Scientist: The target is an archaeal transposase, possibly a single domain of it.

Target sequence: MIMRRTNIFKLKPTKEQKRKLFELADNCSRLWNEINYKRRQSFFKGKINWNTDEEYNKYKQLVGSATAQQIIIKNNEAWRSFFALLKLKQKGRLPSHIQNVRPPRYWKDRRRGKRILRILIRNDCYSLRNVMVLKLPFGLKIRWKGKNKWKEKQGRLEIVYDDLSGQWYAFQPVEVEPSASTNWK

Starting minibinder: QKKMTFDELSSRAQSILKNLSGRFSPEEIFQFLMSLANKYIDENGIDDPEDTDEVYEFLFQLYLDFYSQ

Here is the predicted structure of the unmutated complex.
Amino acid sequence: MIMRRTNIFKLKPTKEQKRKLFELADNCSRLWNEINYKRRQSFFKGKINWNTDEEYNKYKQLVGSATAQQIIIKNNEAWRSFFALLKLKQKGRLPSHIQNVRPPRYWKDRRRGKRILRILIRNDCYSLRNVMVLKLPFGLKIRWKGKNKWKEKQGRLEIVYDDLSGQWYAFQPVEVEPSASTNWK
Amino acid sequence: QKKMTFDELSSRAQSILKNLSGRFSPEEIFQFLMSLANKYIDENGIDDPEDTDEVYEFLFQLYLDFYSQ
């Protein structure tokens, strides 16, 4: 059995690193919103358009090829999840804890009129091996606080700006094996 | 030019579902609802993508609730 856990880190970027994070996150949100707008428009007009070649080519140098691919993959996953839930609801088999089946939303905070700032980093494109810093693409080495509780198979990193606190966080999923002495069954 | 109100949008959408669903496929009904949404959007000059998508999603949820009985 594989367990999934999440390490949460509060990032301590310098002023210059903050500028780079905002630039990257803004472009990531623009990419998500552009492909999502195209997909929502085409879905509501009868047939979803899955092609993202234009958007990938536009953004791959702005956010990096791996990150652009991860944004597209995450949007694909969101749309496929929506269609799967839609099928369940139409068959009367939607789990009772799911109240609404909605197409994927934009990365936009409607109250503030601002984009939601999120960066996706592929599992092999970052490192926490140095306990002092989180190593990211574009030469970013950002100090952090928190507990690196789980260190096994790392997944796709999500870096998020919390607009209310003004803080940057990193969410690191990790696949862990339960210990032989603590069987989760 | 008289603009469709939101209450009229809702009423027309529910009428399409109630009165036409037995005569047309669910896919055709979906297309009718999205055409109605486009008319409402155009008449009210809604330009913000999030605002237009709320109109589409509102009608989509009515559609989904109707066919999920």

Colleague: All structures and outcomes discussed here are computed predictions, not measurements.

Scientist: Does Y56K make the binder less effective at binding the target?

Colleague: No, it is predicted to be more effective. In the binder's third helix, Tyr56 rests against the target's Phe44. Lysine keeps that contact and adds a hydrogen bond to the target's Gln41, so its greasy stem and polar tip plausibly suit this mixed surface. Elsewhere, the binder's Glu50 gains contacts with the target's Tyr106 and Arg110, while its Phe60 leaves Phe44. This design becomes the reference, the best so far, on which new mutations are made.

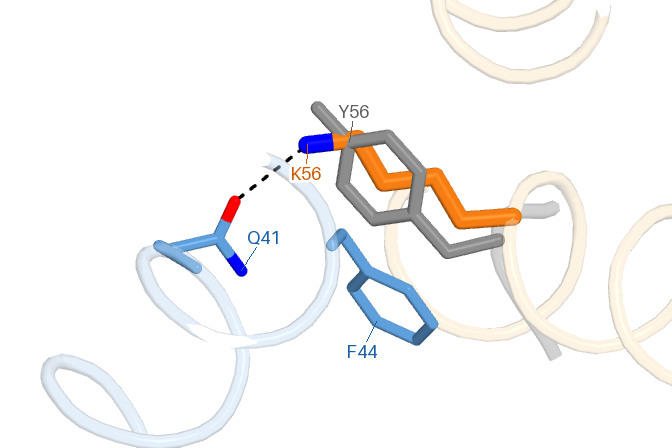
Y56K beside the target's Gln41 and Phe44, with the old side chain gray, the new one orange and target residues blue. Here and below, any dashes link polar atoms that lie close in one sampled model; the text goes by what most predictions agree on, which may be fewer bonds.

Scientist: Would Q31L make the binder better?

Colleague: Probably not; predicted binding looks about the same. Gln31, in the second helix, lies against the target's Lys45 and hydrogen-bonds to its backbone. Leucine cannot make that bond and only grazes Lys45 and Gly46, which suggests the bond contributes little. The reference keeps glutamine.

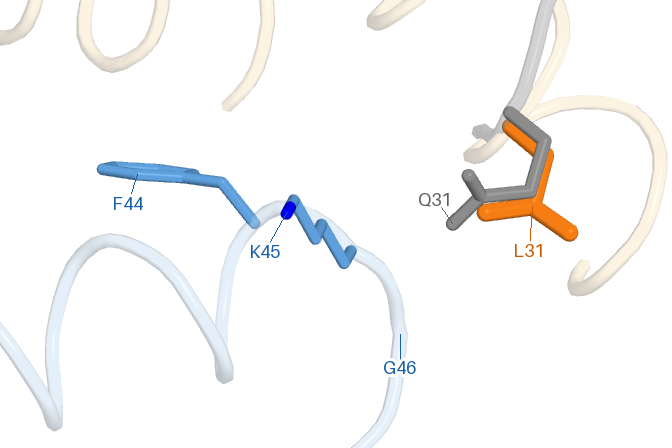
Q31L with the target's Phe44, Lys45 and Gly46.

Scientist: Is binding worse or better with P49R+K56E?

Colleague: Far worse, by prediction, so both are dropped. In the reference, the binder's Pro49 sits against the target's Tyr37, and Lys56 engages Gln41 and Phe44. The variant cannot be placed reliably on the target. Arginine may be unwelcome near such a positively charged surface, or glutamate may be a poor neighbour for Phe44, but the two effects cannot be separated.

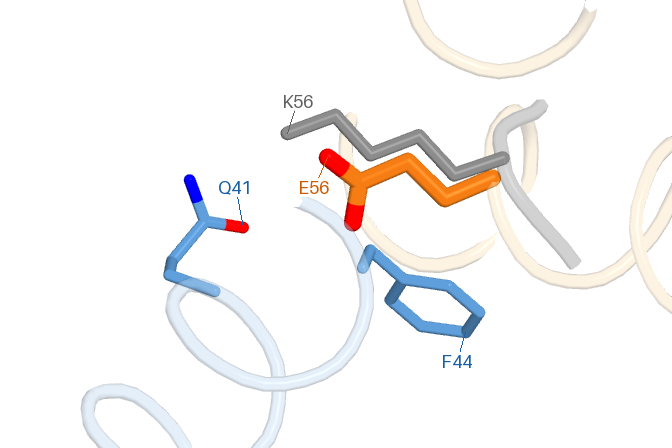
K56E with the target's Gln41 and Phe44.

Scientist: With Q61R, is binding tightened or loosened?

Colleague: Loosened, by the look of the prediction. Gln61, in the third helix, hydrogen-bonds to the backbone of the target's Val101. Arginine gives that up and merely brushes the target's Asn100, while the binder's Glu50 loses its backbone hydrogen bond to Arg110. A long, positive side chain may fit poorly beside a target loop that already carries Arg102. Gln61 stays.

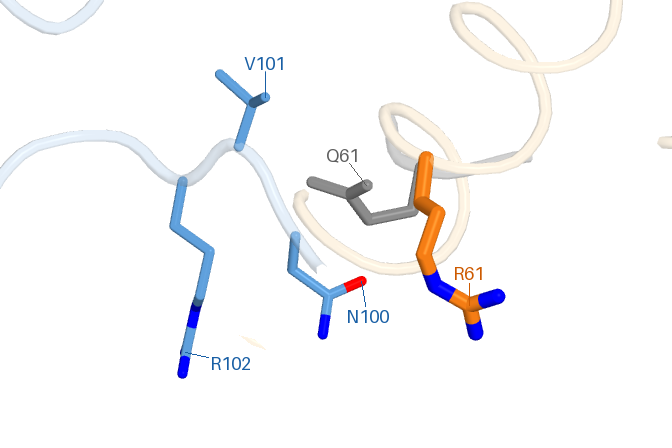
Q61R with the target's Asn100, Val101 and Arg102.

Scientist: How does K56S+Q61H affect the thermodynamic favourability of binding?

Colleague: It is predicted to fall sharply, and neither mutation is kept. No dependable binding arrangement emerges, so I can only reason from the old contacts. Serine is probably too short to span the target's Gln41 and Phe44 as lysine does, and histidine's rigid ring may miss the Val101 backbone. Either or both could be responsible.

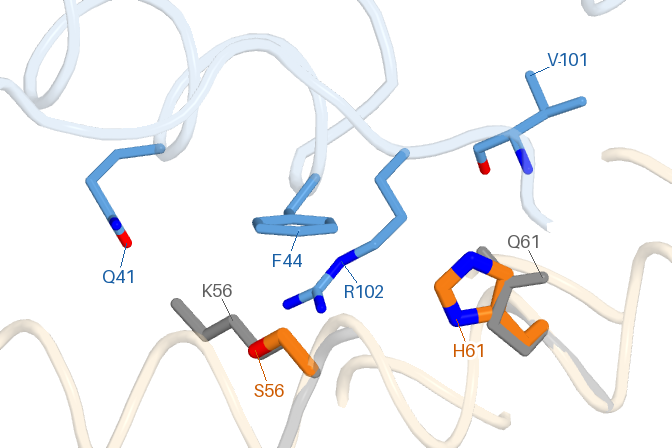
K56S+Q61H laid onto the earlier design's pose, with the target's Gln41, Phe44, Val101 and Arg102.

Scientist: Does Q61N render the binder less effective?

Colleague: Yes, it is predicted to be far less effective. Asparagine offers the same amide as glutamine on a chain one carbon shorter. In this design it may fall short of the target's Val101 backbone, though the binder's position is too uncertain to confirm that. The reference is unchanged.

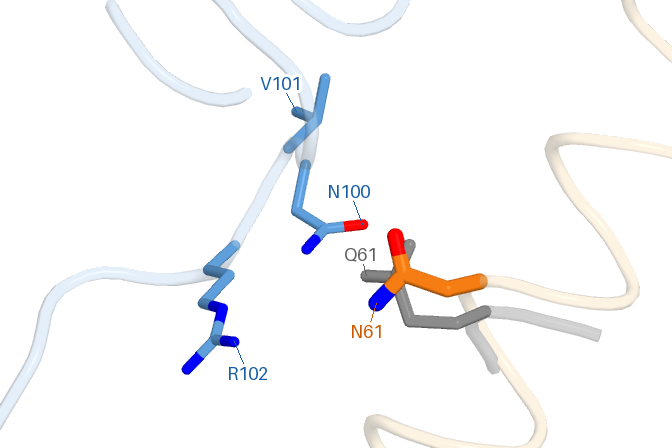
Q61N with the target's Asn100, Val101 and Arg102.

Scientist: Would E50L+D53R improve the binder?

Colleague: Probably not; it looks far worse in the prediction and is discarded. Both positions lie early in the third helix. Glu50 forms salt bridges with the target's Lys108 and Arg110, while Asp53 pairs with its Arg40 and hydrogen-bonds to Gln41 and Tyr106. The mutations remove two negative charges and add a positive one opposite basic residues. That likely explains why no convincing complex is found, without showing which change matters more.

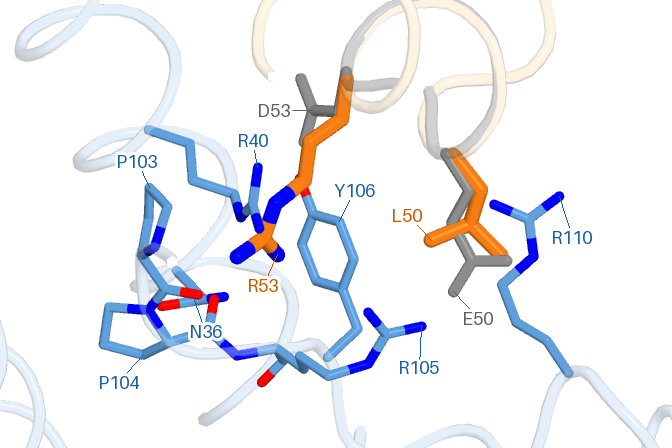
E50L+D53R laid onto the earlier design's pose, with target residues including Arg40, Tyr106 and Arg110.

Scientist: Does binding get worse or better with E50A+L64I?

Colleague: Worse, according to the prediction, so the reference stands. Alanine cannot make Glu50's salt bridges. Farther along the helix, Leu64 nestles against the target's Leu86 and Lys89, and isoleucine, which branches closer to the backbone, may fit differently and suit a helix less well. With the binding arrangement unresolved, both explanations are tentative.

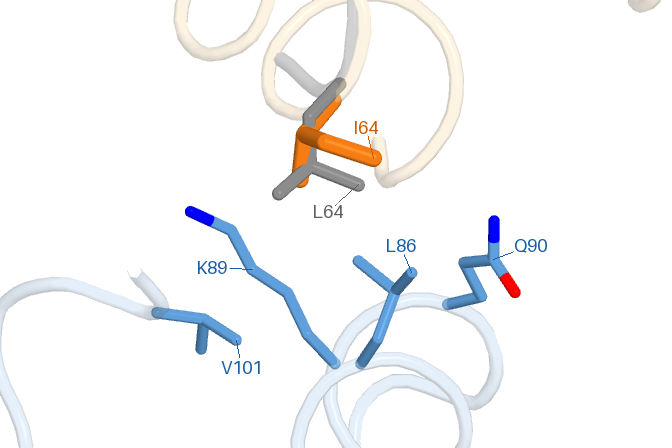
L64I with the target's Leu86, Lys89, Gln90 and Val101.

Scientist: Does E27N tighten or loosen binding?

Colleague: Seemingly neither; the prediction is about level. Position 27 is in the binder's second helix, and neither glutamate nor asparagine makes a lasting contact with the target. This charge appears dispensable, but removing it brings no gain, so Glu27 stays.

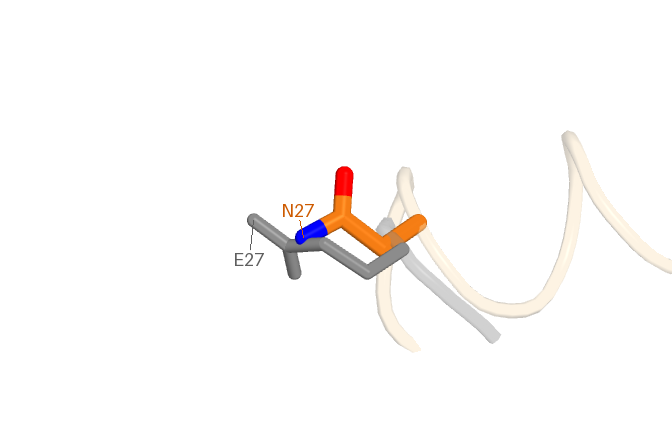
E27N, with no target residue close enough to be drawn.

Scientist: What does E54D+Y67M do to the favourability of binding?

Colleague: The computed favourability goes up, and this becomes the reference. Asp54 keeps the salt bridge that Glu54 makes with the target's Arg110, so a shorter acid is enough there. Near the end of the third helix, neither Tyr67 nor Met67 touches the target consistently, and the binder's Glu50 loses its backbone hydrogen bond to Arg110. The contacts don't explain the gain, and neither mutation can be credited alone.

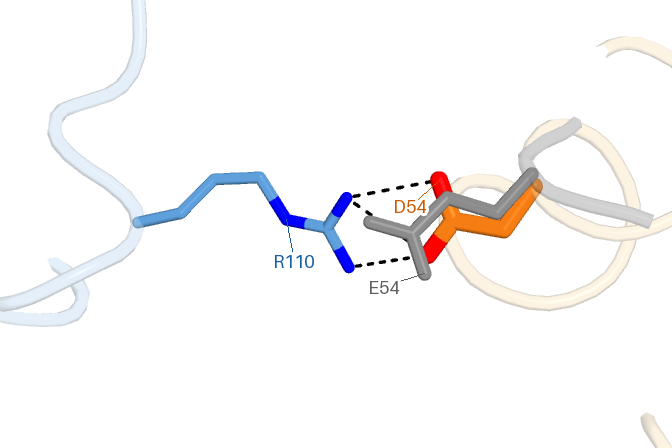
E54D with the target's Arg110.

Scientist: Is the binder less effective with E27N+Q61N?

Colleague: Yes, much less so in the prediction, and the pair is dropped. Position 27 remains out of contact, while Asn61 only skims the target's Val101, without glutamine's hydrogen bond. Since E27N alone looks neutral and Q61N alone looks harmful on the previous reference, the shortened side chain at 61 is the likelier cause.

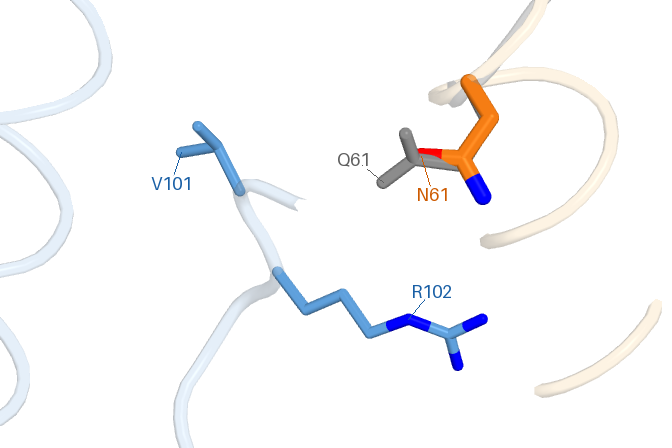
Q61N with the target's Val101 and Arg102.

Scientist: Would E50D+Q61D make a better binder?

Colleague: Probably not; modelled binding looks worse. Asp50 retains the salt bridges to the target's Lys108 and Arg110 but no longer lies against Tyr106 or Lys108. Asp61 trades the Val101 hydrogen bond for a salt bridge with the target's Arg102, and the binder's Glu57 loses its own bridge to that arginine. The new acid may simply take over an existing partner. Neither mutation is carried forward.

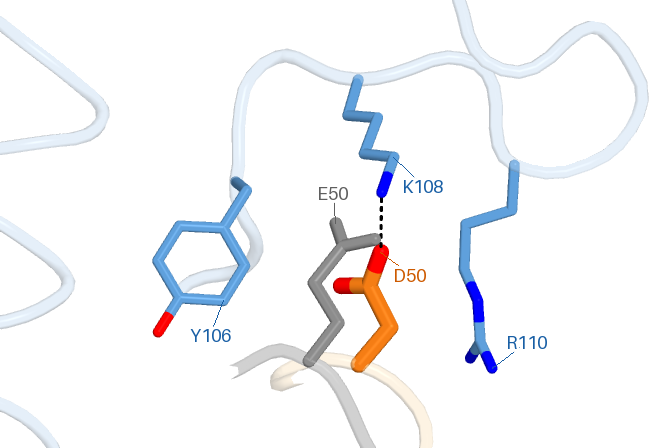
E50D with the target's Tyr106, Lys108 and Arg110.

Scientist: Is binding worse or better with P49V+F60L?

Colleague: Better, as predicted, and both enter the reference. Valine, at the start of the third helix, keeps proline's contact with the target's Tyr37. Leu60 still meets the target's Phe43 and Pro103, though it loses phenylalanine's contact with Phe82. Both sites stay hydrophobic, and the smaller leucine might let the helix settle differently. Still, no new contact accounts for the gain, and it belongs to the pair.

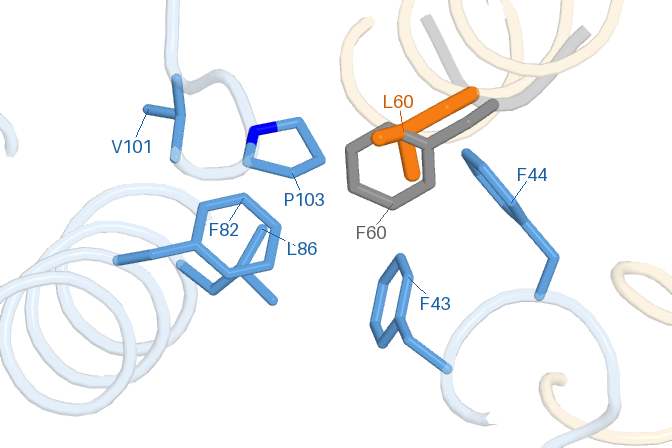
F60L with target residues including Phe43, Phe82 and Pro103.

Scientist: With E50A alone, is binding tightened or loosened?

Colleague: Loosened, going by the prediction. Alanine still touches the target's Arg110, but the salt bridges to Lys108 and Arg110 are gone. This isolates position 50 and suggests that its negative charge matters, in keeping with the earlier pairs that remove it. Glu50 stays.

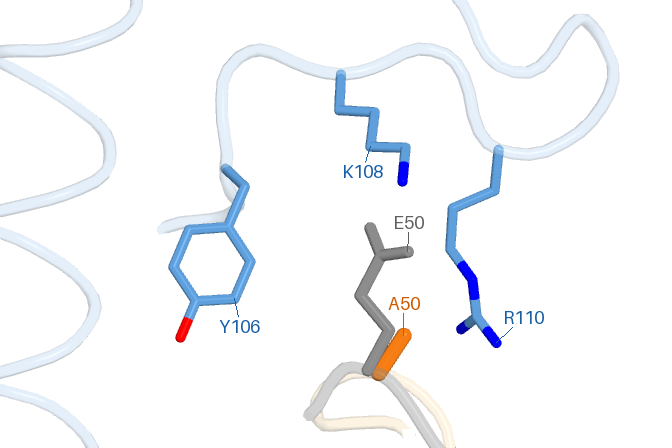
E50A with the target's Tyr106, Lys108 and Arg110.

Scientist: How is the favourability of binding affected by M34V+D65Y?

Colleague: It is computed to drop steeply, so the reference holds. Met34 reaches from the second helix to the target's Phe44, which the shorter valine hardly touches. In the third helix, Asp65 pairs with the target's Lys89, whereas tyrosine finds no consistent partner. The binder's Leu60 also loses contact with Phe43. Hydrophobic packing and a salt bridge go together, so their shares are unknown.

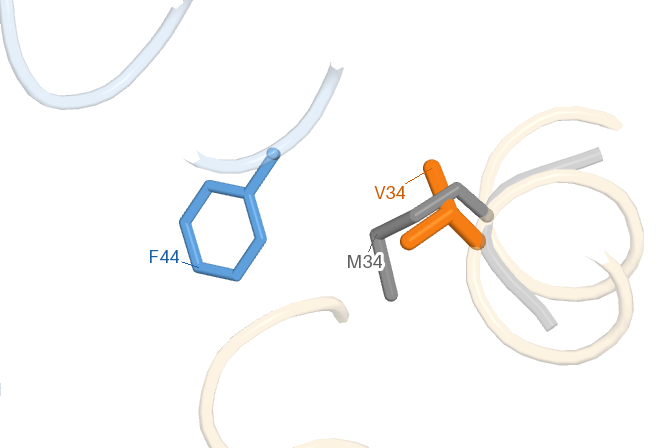
M34V with the target's Phe44.

Scientist: On the current reference, does Q61N render the binder less effective?

Colleague: No, here it is predicted to be more effective, and it is kept. Asn61 preserves the hydrogen bond to the target's Val101 backbone, adds one to Lys89 and lies against Asn100. The binder's Leu60 gains contact with Phe82, and its Leu64 with Gln90. At the helix's other end, Asp53 loses its hydrogen bonds to Gln41 and Tyr106, and Glu50 no longer packs against Lys108.

Both earlier designs with Asn61 still have Pro49 and Phe60. Perhaps Val49 and Leu60 let the helix sit where the shorter amide can reach, although that is an inference.

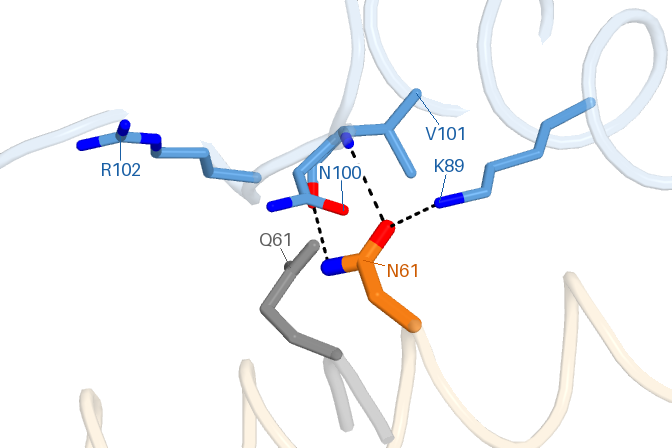
Q61N with the target's Lys89, Asn100, Val101 and Arg102.

Scientist: Would T5S+Y63M make the binder better?

Colleague: Probably, yes; predicted binding improves, and both are kept. Position 5 is in a loop near the binder's N-terminus and 63 is in its third helix, and neither holds a contact with the target before or after. Elsewhere, the binder's Phe30 gains the target's Phe43, while Asp53 regains its bond to Gln41 and shifts its packing from Arg40 to Phe44. The effect may be indirect, and it cannot be assigned to one mutation.

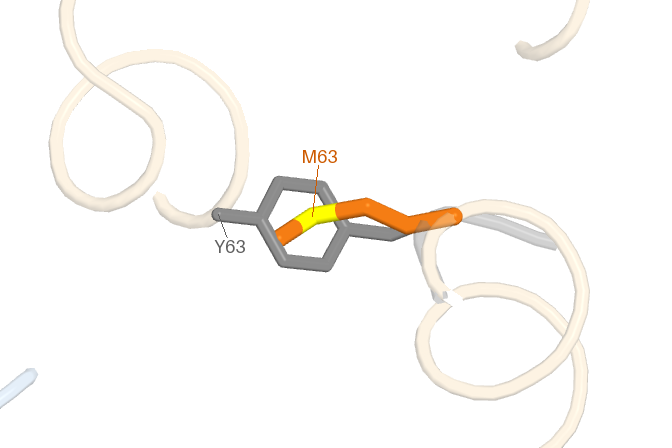
Y63M, with no target residue close enough to be drawn.

Scientist: Which design comes out best overall?

Colleague: That one, carrying T5S+P49V+E54D+Y56K+F60L+Q61N+Y63M+Y67M. It is predicted to bind far better than the starting design, with a confidently modelled interface.

Final sequence: QKKMSFDELSSRAQSILKNLSGRFSPEEIFQFLMSLANKYIDENGIDDVEDTDDVKEFLLNLMLDFMSQ

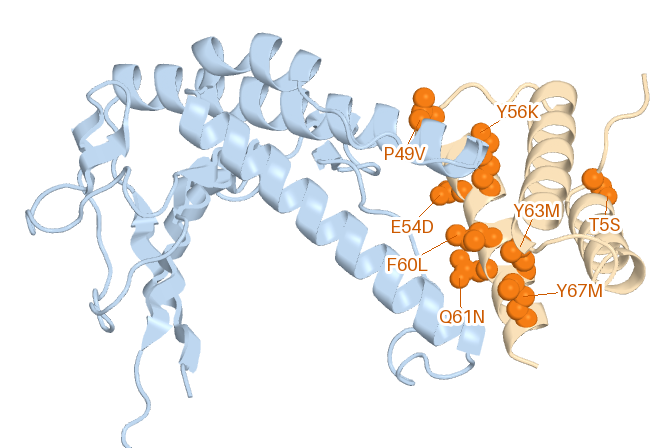
The whole final complex, with the target pale blue, the binder pale orange and side chains that differ from the start as orange spheres.

Scientist: What does this target want from a binder?

Colleague: The predictions favour acids facing its basic residues. The binder's Glu50 pairs with the target's Lys108 and Arg110, Asp51 and Asp54 with Arg110, Asp53 and Glu57 with Arg40, and Asp65 with Lys89. Of these, only Glu50 is examined on its own.

They also favour hydrophobic cover for the target's exposed nonpolar side chains. The binder's Phe30, Met34 and the stem of Lys56 gather on Phe44, and Leu60 meets Phe43 and Phe82. Val49 lies against Tyr37 and Tyr106, Leu64 against Leu86, and Met67 now reaches Gln90. Position 61 does best with a neutral amide that can hydrogen-bond to the Val101 backbone: glutamine in the earlier designs, asparagine once Val49 and Leu60 are present.

They disfavour removing the charge at 50 or placing arginine at 61. With less certainty, because these come in pairs, they also disfavour arginine at 49 or 53, glutamate or serine at 56, a shorter side chain at 34 and losing the acid at 65. Side-chain length should be judged in its current surroundings, since the same mutation can be predicted to hurt one design and help another.